Fitting a nanobody to the ApaG domain of F-box only protein 3

Exposed beta strands pose an awkward chemical problem: a binder must replace the water around their polar groups while also fitting the greasy side chains nearby. This site, on the ApaG domain of human F-box only protein 3, combined such strands with an adjoining loop and charges of both signs.

Target sequence: VATTGDITVSVSTSFLPELSSVHPPHYFFTYRIRIEMSKDALPEKACQLDSRYWRITNAKGDVEEVQGPGVVGEFPIISPGRVYEYTSCTTFSTTSGYMEGYYTFHFLYFKDKIFNVAIPRFHMACPTFRV

Starting nanobody: QVQLVESGGGLVQPGGSLRLSCAASGFSFNSKEVYAMGWFRQAPGQGLEAVAAIRGSGGLRYYADSVKGRFTISRDNSKNTLYLQMNSLRAEDTAVYYCAAFIRDKYSGAGYTSYWGQGTLVTVSS

Predicted structure:
């Protein structure tokens, strides 16, 4: 969980063995993101998500970066009291890894004003693989 | 714009059969960008469970142990439709069934984006 101004980002994860493999090593995870603006935020704080940035690190320390527009093909508007949730996925070549990053937003009523909202580091691990 | 629309759910008695369909638009099943498509389910008060998946290369199919031998995943690329044939249904199969596609994110070297339908309810009850 991380809060940037009036916006809170929460993450949950799941390992999916049915979509994973050992040869080649693909350990498949889903993550669900919750983006929420406080009901107490001023109405002029309404904003729209423009892009995402991810830094993705596996257990060997290999890093991959993602910079792309929107999330899951959408550009959600976040306003006071709004909760937006989406699910996405990643793979690691190792049995564990973590993700972190930020979203870039603009204010709806001040479209030249942009800001970043942190995505807290979250860890993903396969709980029982030995080989 | 990627869309997935499920259909074919309903009420069925134990031992019965249903066939779920998932019509896809905004991408092609033949695209190299598709990692996998699959069916997931969620019973009331339970977490999301993977049921069956087919990898984008077209040959590899995976099933949850609880459905092996009873469920068959398939796809029709000409109709851009994914299917789940469910036979020998049990009360434990009662859930909302979701179609999902996992597609390579063109803004990442190795990342994927998931797309989900709104779900179709399957109820198995006498």
């Amino acid at each position: 969980v991380a809060t940037t101004g009036d916006i809170t980002v929460s993450v949950s994860t799941s390992f999916l063995p049915e979509l994973s493999s050992v040869h080649p090593p693909h350990y498949f995870f889903t993550y669900r993101i919750r983006i929420e603006m406080s009901k107490d935020a001023l109405p002029e704080k309404a904003c729209q998500l423009d892009s995402r940035y991810w830094r993705i690190t596996n257990a060997k320390g290999d890093v991959e970066e993602v910079q792309g527009p929107g999330v899951v093909g959408e550009f959600p508007i976040i306003s006071p009291g709004r909760v937006y949730e989406y699910t996405s996925c990643t793979t690691f070549s190792t049995t564990s890894g973590y993700m972190e990053g930020y979203y870039t937003f603009h204010f709806l009523y001040f479209k030249d004003k942009i800001f970043n909202v942190a995505i807290p580091r979250f860890h993903m691990a396969c709980p029982t693989f030995r080989v | 714009q990627v869309q997935l629309v499920e259909s074919g759910g309903g009420l069925v008695q134990p031992g019965g059969s249903l066939r779920l369909s998932c019509a896809a638009s905004g991408f092609s099943f033949n695209s190299k960008e598709v990692y996998a498509m699959g069916w997931f389910r969620q019973a009331p008060g339970q977490g999301l469970e993977a049921v069956a998946a087919i990898r984008g290369s077209g040959g590899l199919r995976y099933y949850a142990d609880s459905v092996k031998g009873r469920f068959t995943i398939s796809r029709d690329n000409s109709k851009n439709t994914l299917y789940l044939q469910m036979n020998s249904l049990r009360a434990e199969d009662t859930a909302v069934y979701y179609c999902a596609a996992f597609i390579r994110d063109k803004y990442s070297g190795a990342g994927y984006t998931s797309y989900w339908g709104q779900g179709t309810l399957v109820t198995v009850s006498s």

Nothing here was made or tested; all structures and binding effects were computed. Numbering runs sequentially along each chain rather than following an antibody scheme. Every substitution was in the binder, and each mutant was built on and compared with the best design so far, called the reference.

1. G109Y+Y112I changed CDR3, the third binding loop, where Gly109 grazed target Glu64 and Tyr112 lay against target Cys89 and Thr91. For this pair, predicted binding was lower. No reliable pose emerged, leaving the cause unclear.

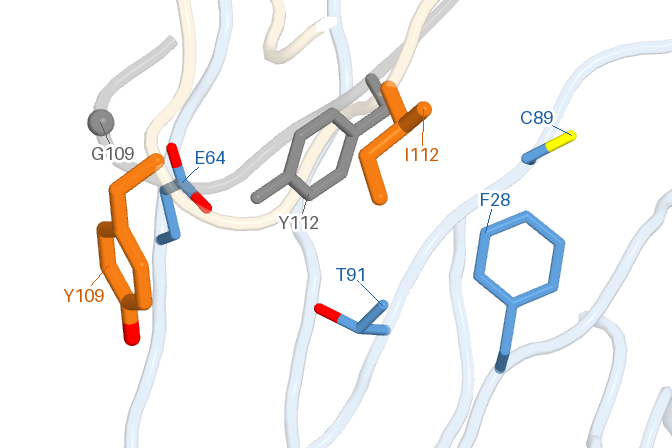
G109Y+Y112I near target Phe28, Glu64, Cys89 and Thr91, with old side chains gray, new ones orange and target residues blue. Each close-up shows one of several predicted models, with close polar atoms joined by dashes; the text goes by what most predictions agree on, which may be fewer bonds.

2. R55K+D105W replaced Arg55, which brushed the target loop from CDR2, and Asp105, salt-bridged to target Arg52. What this did, basically, was leave modelled binding as it was, so the reference stayed. Lys55 met target Leu19, and Trp105 covered target Arg52 and Val66 through Pro69, perhaps offsetting the lost charge pair.

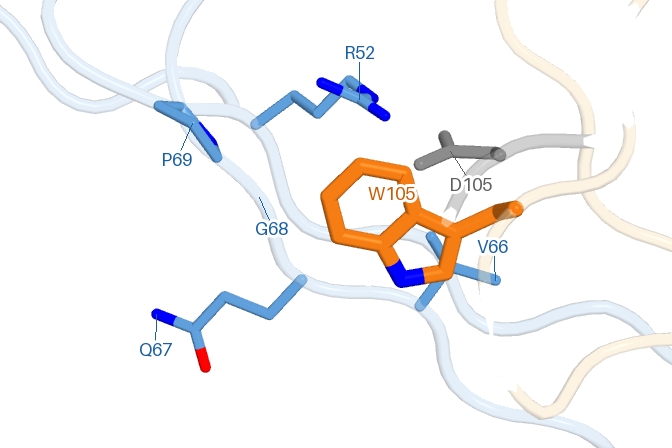
D105W with target Arg52 and Val66 through Pro69.

3. D105E+Y107G lengthened the acid facing target Arg52 and removed a ring resting on target Gly68 and Pro69. In the predictions, this mutant far outperformed the reference and replaced it. Glu105 kept the salt bridge, while Gly107 made no lasting contact. Extra reach or flexibility may have helped CDR3 settle.

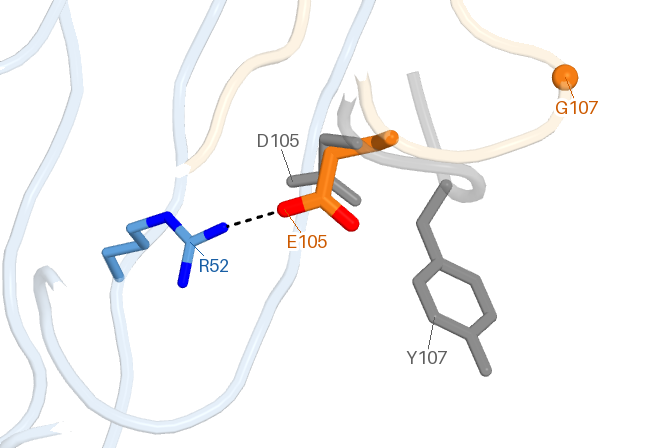
D105E+Y107G with target Arg52, the old binder overlaid on the new pose.

4. Y35F+R61Y removed the CDR1 hydroxyl bonded to target Leu19's backbone and replaced an arginine skimming target Glu18. With these substitutions, computed binding stayed put, as did the reference. Phe35 still pressed against target His26, Phe28 and Thr91, suggesting that the ring mattered more than its hydroxyl.

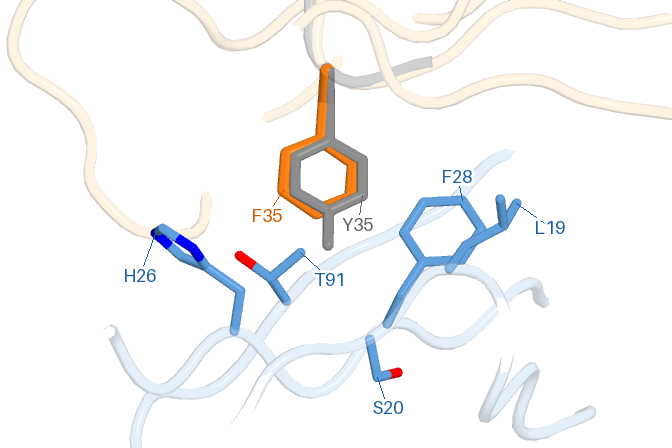
Y35F among target Leu19, His26, Phe28 and Thr91.

5. L60S+S108A altered Leu60, at the fringe of the target loop, and Ser108, hydrogen-bonded to target Glu64. For this mutant, expected binding was much lower. Neither new residue held a contact, and binder Gly109 and Ala110 also lost their bonds to Glu64, so CDR3 had probably loosened.

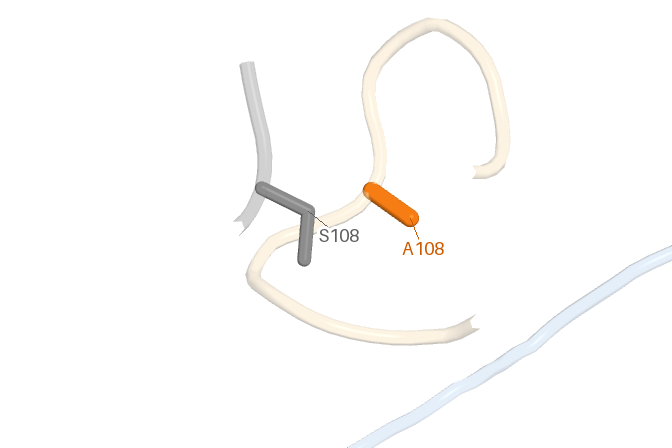
S108A, with the old binder overlaid on the new pose and no target residue near enough to draw.

6. S57V+A110S+G111L+Y112F changed the noncontacting Ser57 and three CDR3 residues along target Ile56, Glu64 and Cys89 through Thr91. What the set did was sharply reduce predicted binding. Yet Ser110 and Phe112 formed new hydrogen bonds, and Leu111 reached target Trp54, so the contacts did not explain the drop.

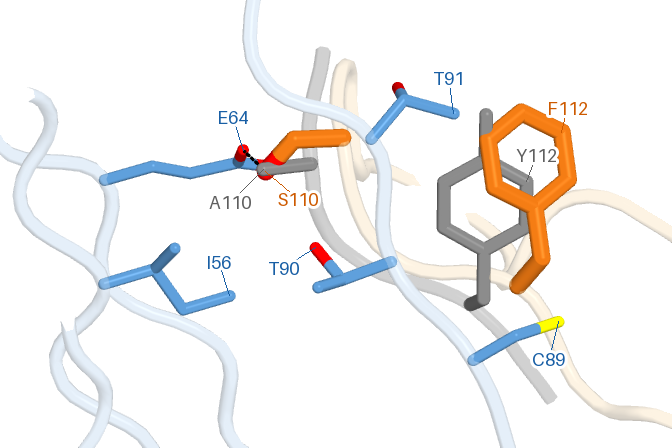
A110S+Y112F beside target Ile56, Glu64 and Cys89 through Thr91.

7. R61I+A110S replaced Arg61, lightly touching target Glu18 and Leu19, and Ala110, resting on target Ile56. As modelled, the binder underperformed the reference. Ser110 added a bond to target Thr91's backbone, but binder Ala53 and Arg55 came off Leu19, possibly outweighing that gain.

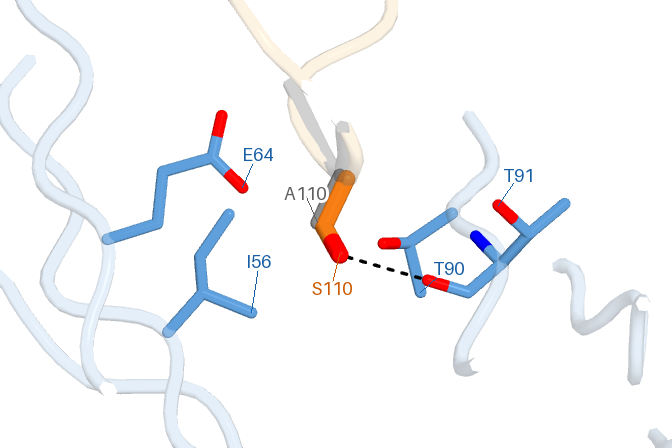
A110S with target Ile56, Glu64, Thr90 and Thr91.

8. Y35H+A110S+T113Y+S114V changed residues touching target Phe28, Ile56, Arg52 and Thr87, respectively. With all four made, predicted binding went down steeply. The pose was too uncertain to assign blame.

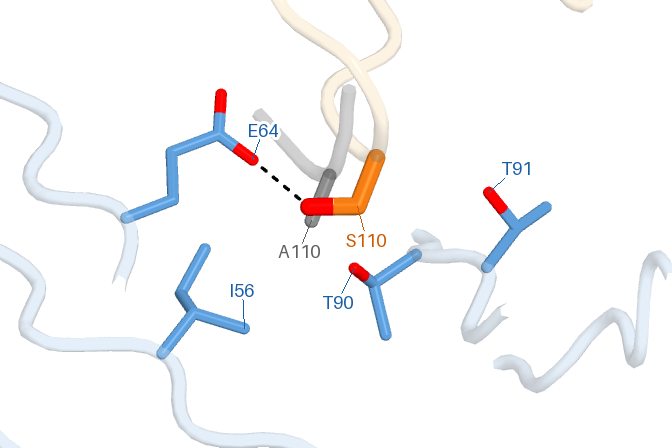
A110S near target Ile56, Glu64, Thr90 and Thr91.

9. R55I+G109R+Y112F+S114P replaced hydrogen-bond partners of target Ser21, Glu64, Thr91 and Thr87, respectively. For this combination, computed binding was far lower. The pose shifted, Pro114 made only glancing contact, and binder Phe102 left target Cys89, suggesting a poorer fit along that strand.

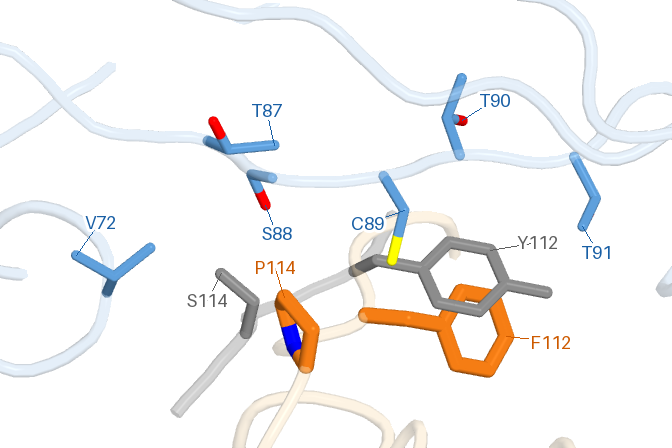
Y112F+S114P with target Val72 and Thr87 through Thr91.

10. A110S+S114P revisited Ala110, on target Ile56, and Ser114, bonded to target Thr87's backbone. What the pair did was boost predicted binding, making this the reference. In a shifted pose, Ser110 added hydrogen bonds to target Glu64, Thr90 and Thr91, while Pro114 lay against target Thr87 and Cys89. A small hydroxyl and a rigid ring plausibly suited these strands, though both had appeared in losing mutants, so context evidently mattered.

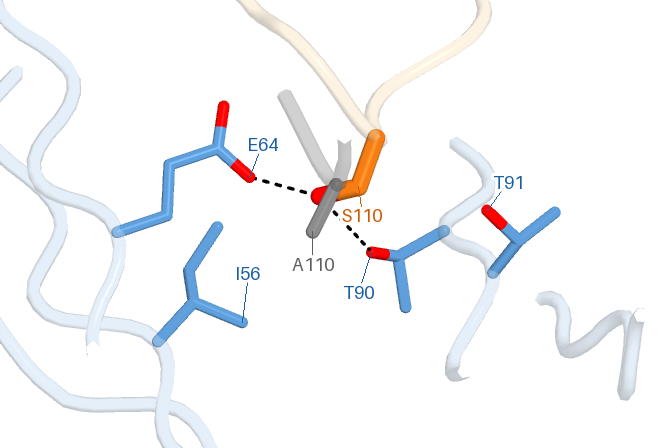
A110S among target Ile56, Glu64, Thr90 and Thr91.

11. S57V+E105Q+G109R+G111L changed the free Ser57, the acid paired with target Arg52, and two glycines, one bonded to target Glu64 and one grazing target Cys89 and Thr90. Assessed computationally, the binder outperformed the reference and succeeded it. Leu111 nestled against target Trp54, Ile56, Val66 and Thr90, Gln105 hydrogen-bonded to target Arg52 and Ser88, and Arg109 kept the backbone bond. Burying that greasy patch may have helped, although Leu111 had also reached it in the sixth mutant.

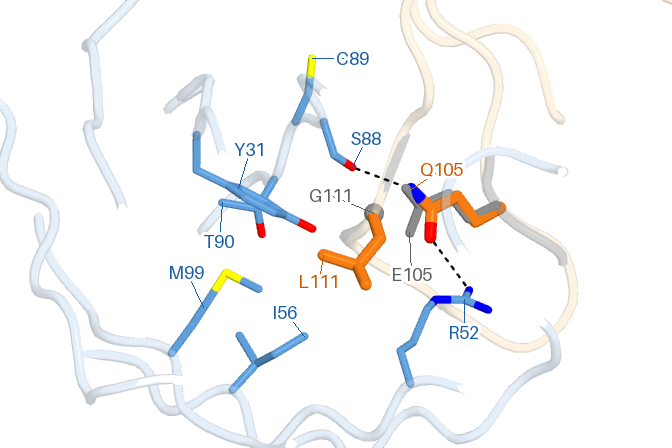
E105Q+G111L with target Tyr31, Arg52, Ile56, Ser88 and Thr90.

12. Y35L+R55N replaced the ring touching target Leu19, His26, Phe28 and Thr91, and the arginine bonded to target Ser21 and His26. Once both were made, modelled binding went down sharply. Leu35 retained only target Phe28, and Asn55 held nothing, probably weakening the grip on the target loop.

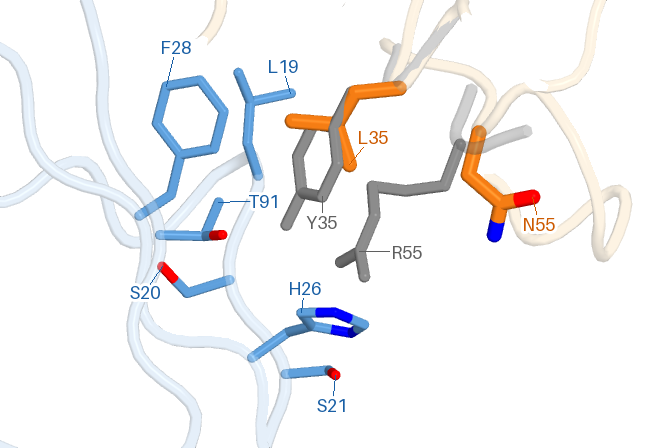
Y35L+R55N beside target Leu19, Ser21, His26 and Phe28.

13. L60S+Y112N altered Leu60, just brushing target Ser21, and Tyr112, whose ring met target Phe28 and Thr91. For these substitutions, predicted binding was much lower. Asn112 hardly engaged, losing even the backbone bonds to target Ser88 and Cys89. The ring may have held that backbone in register.

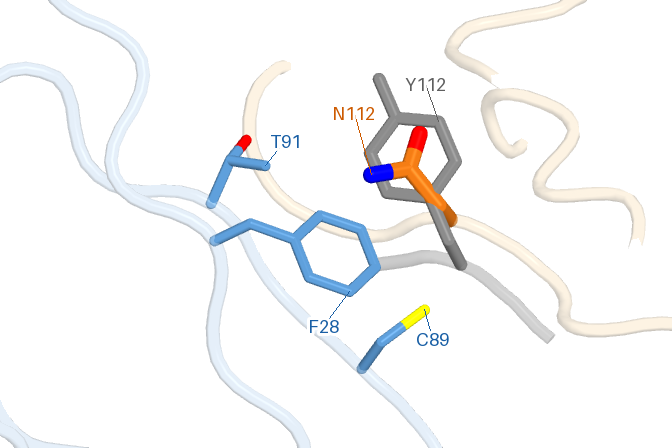
Y112N with target Phe28, Cys89 and Thr91.

14. R55I+Y112F removed the arginine bonded to target Ser21 and His26, and the hydroxyl from the ring on target Phe28 and Thr91. What this did was leave expected binding about level, and the reference stood. Ile55 leaned on target Leu19, while Phe112 preserved both backbone bonds, so packing apparently sufficed for these side chains.

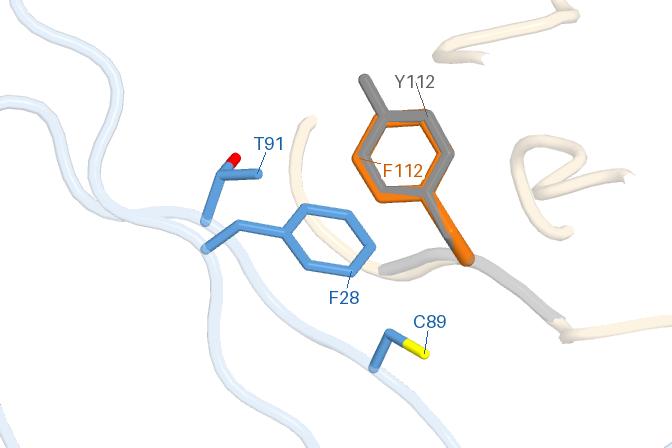
Y112F with target Phe28, Cys89 and Thr91.

15. L60N+P114N replaced the leucine near target Ser21 and the proline on target Thr87 and Cys89. The binder was predicted to underperform the reference. Asn114 kept only Cys89, and binder Thr113 left target Val72. Lost rigidity might explain this, though every mutant lacking Leu60 had also fared poorly.

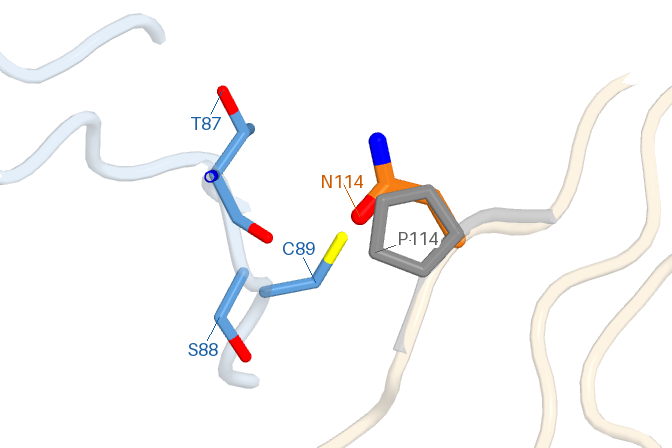
P114N beside target Thr87, Ser88 and Cys89.

16. R55I+Q105E+R109P+Y112F changed partners of target His26, Arg52, Glu64 and Cys89, respectively. With these in place, computed binding went far down. Glu105 restored the salt bridge, but Pro109, lacking an amide hydrogen, merely rested against Glu64. Since R55I+Y112F had been neutral and Glu105 had served earlier references, proline was the likeliest cause.

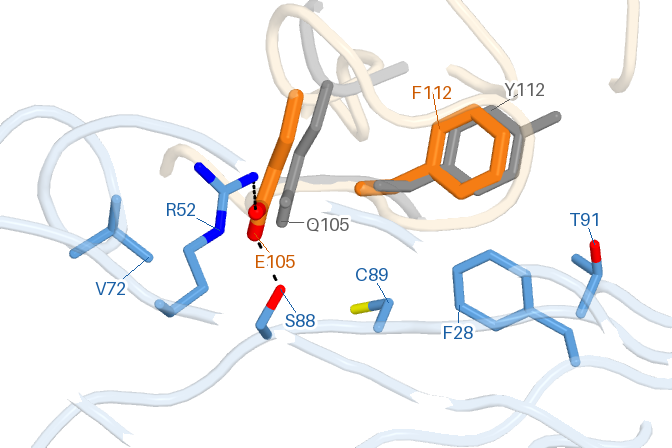
Q105E+Y112F with target Phe28, Arg52, Ser88, Cys89 and Thr91.

The best design was the eleventh mutant, carrying S57V+D105Q+Y107G+G109R+A110S+G111L+S114P relative to the start. Its interface was confidently modelled, and its predicted binding was far better than the original's.

Final sequence: QVQLVESGGGLVQPGGSLRLSCAASGFSFNSKEVYAMGWFRQAPGQGLEAVAAIRGVGGLRYYADSVKGRFTISRDNSKNTLYLQMNSLRAEDTAVYYCAAFIRQKGSRSLYTPYWGQGTLVTVSS

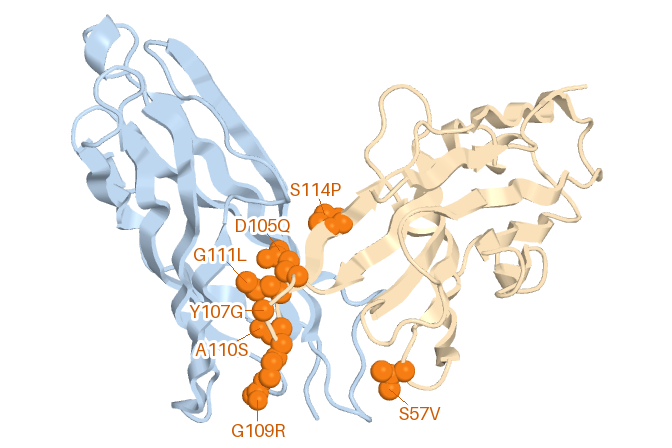
The final complex, with the target pale blue, the binder pale orange and side chains differing from the start as orange spheres.

The predictions favored a CDR3 fastened to the target's strands by backbone hydrogen bonds from binder positions 109, 110 and 112. The best arrangement had a small hydroxyl at 110, leucine at 111 against target Trp54, Ile56 and Val66, proline at 114, glycine at 107, and glutamine or glutamate at 105 facing target Arg52. These arrived in groups, so their individual contributions remained uncertain.

Aromatic rings supplied much of the remaining packing. Binder Phe102 lay on target Leu19, Phe28 and Cys89, and either tyrosine or phenylalanine served at binder positions 35 and 112. Position 55 could meet the target loop with arginine or isoleucine. The predictions disfavored combinations that put smaller side chains than phenylalanine at 35 or 112, a polar residue at 60, or proline at 109.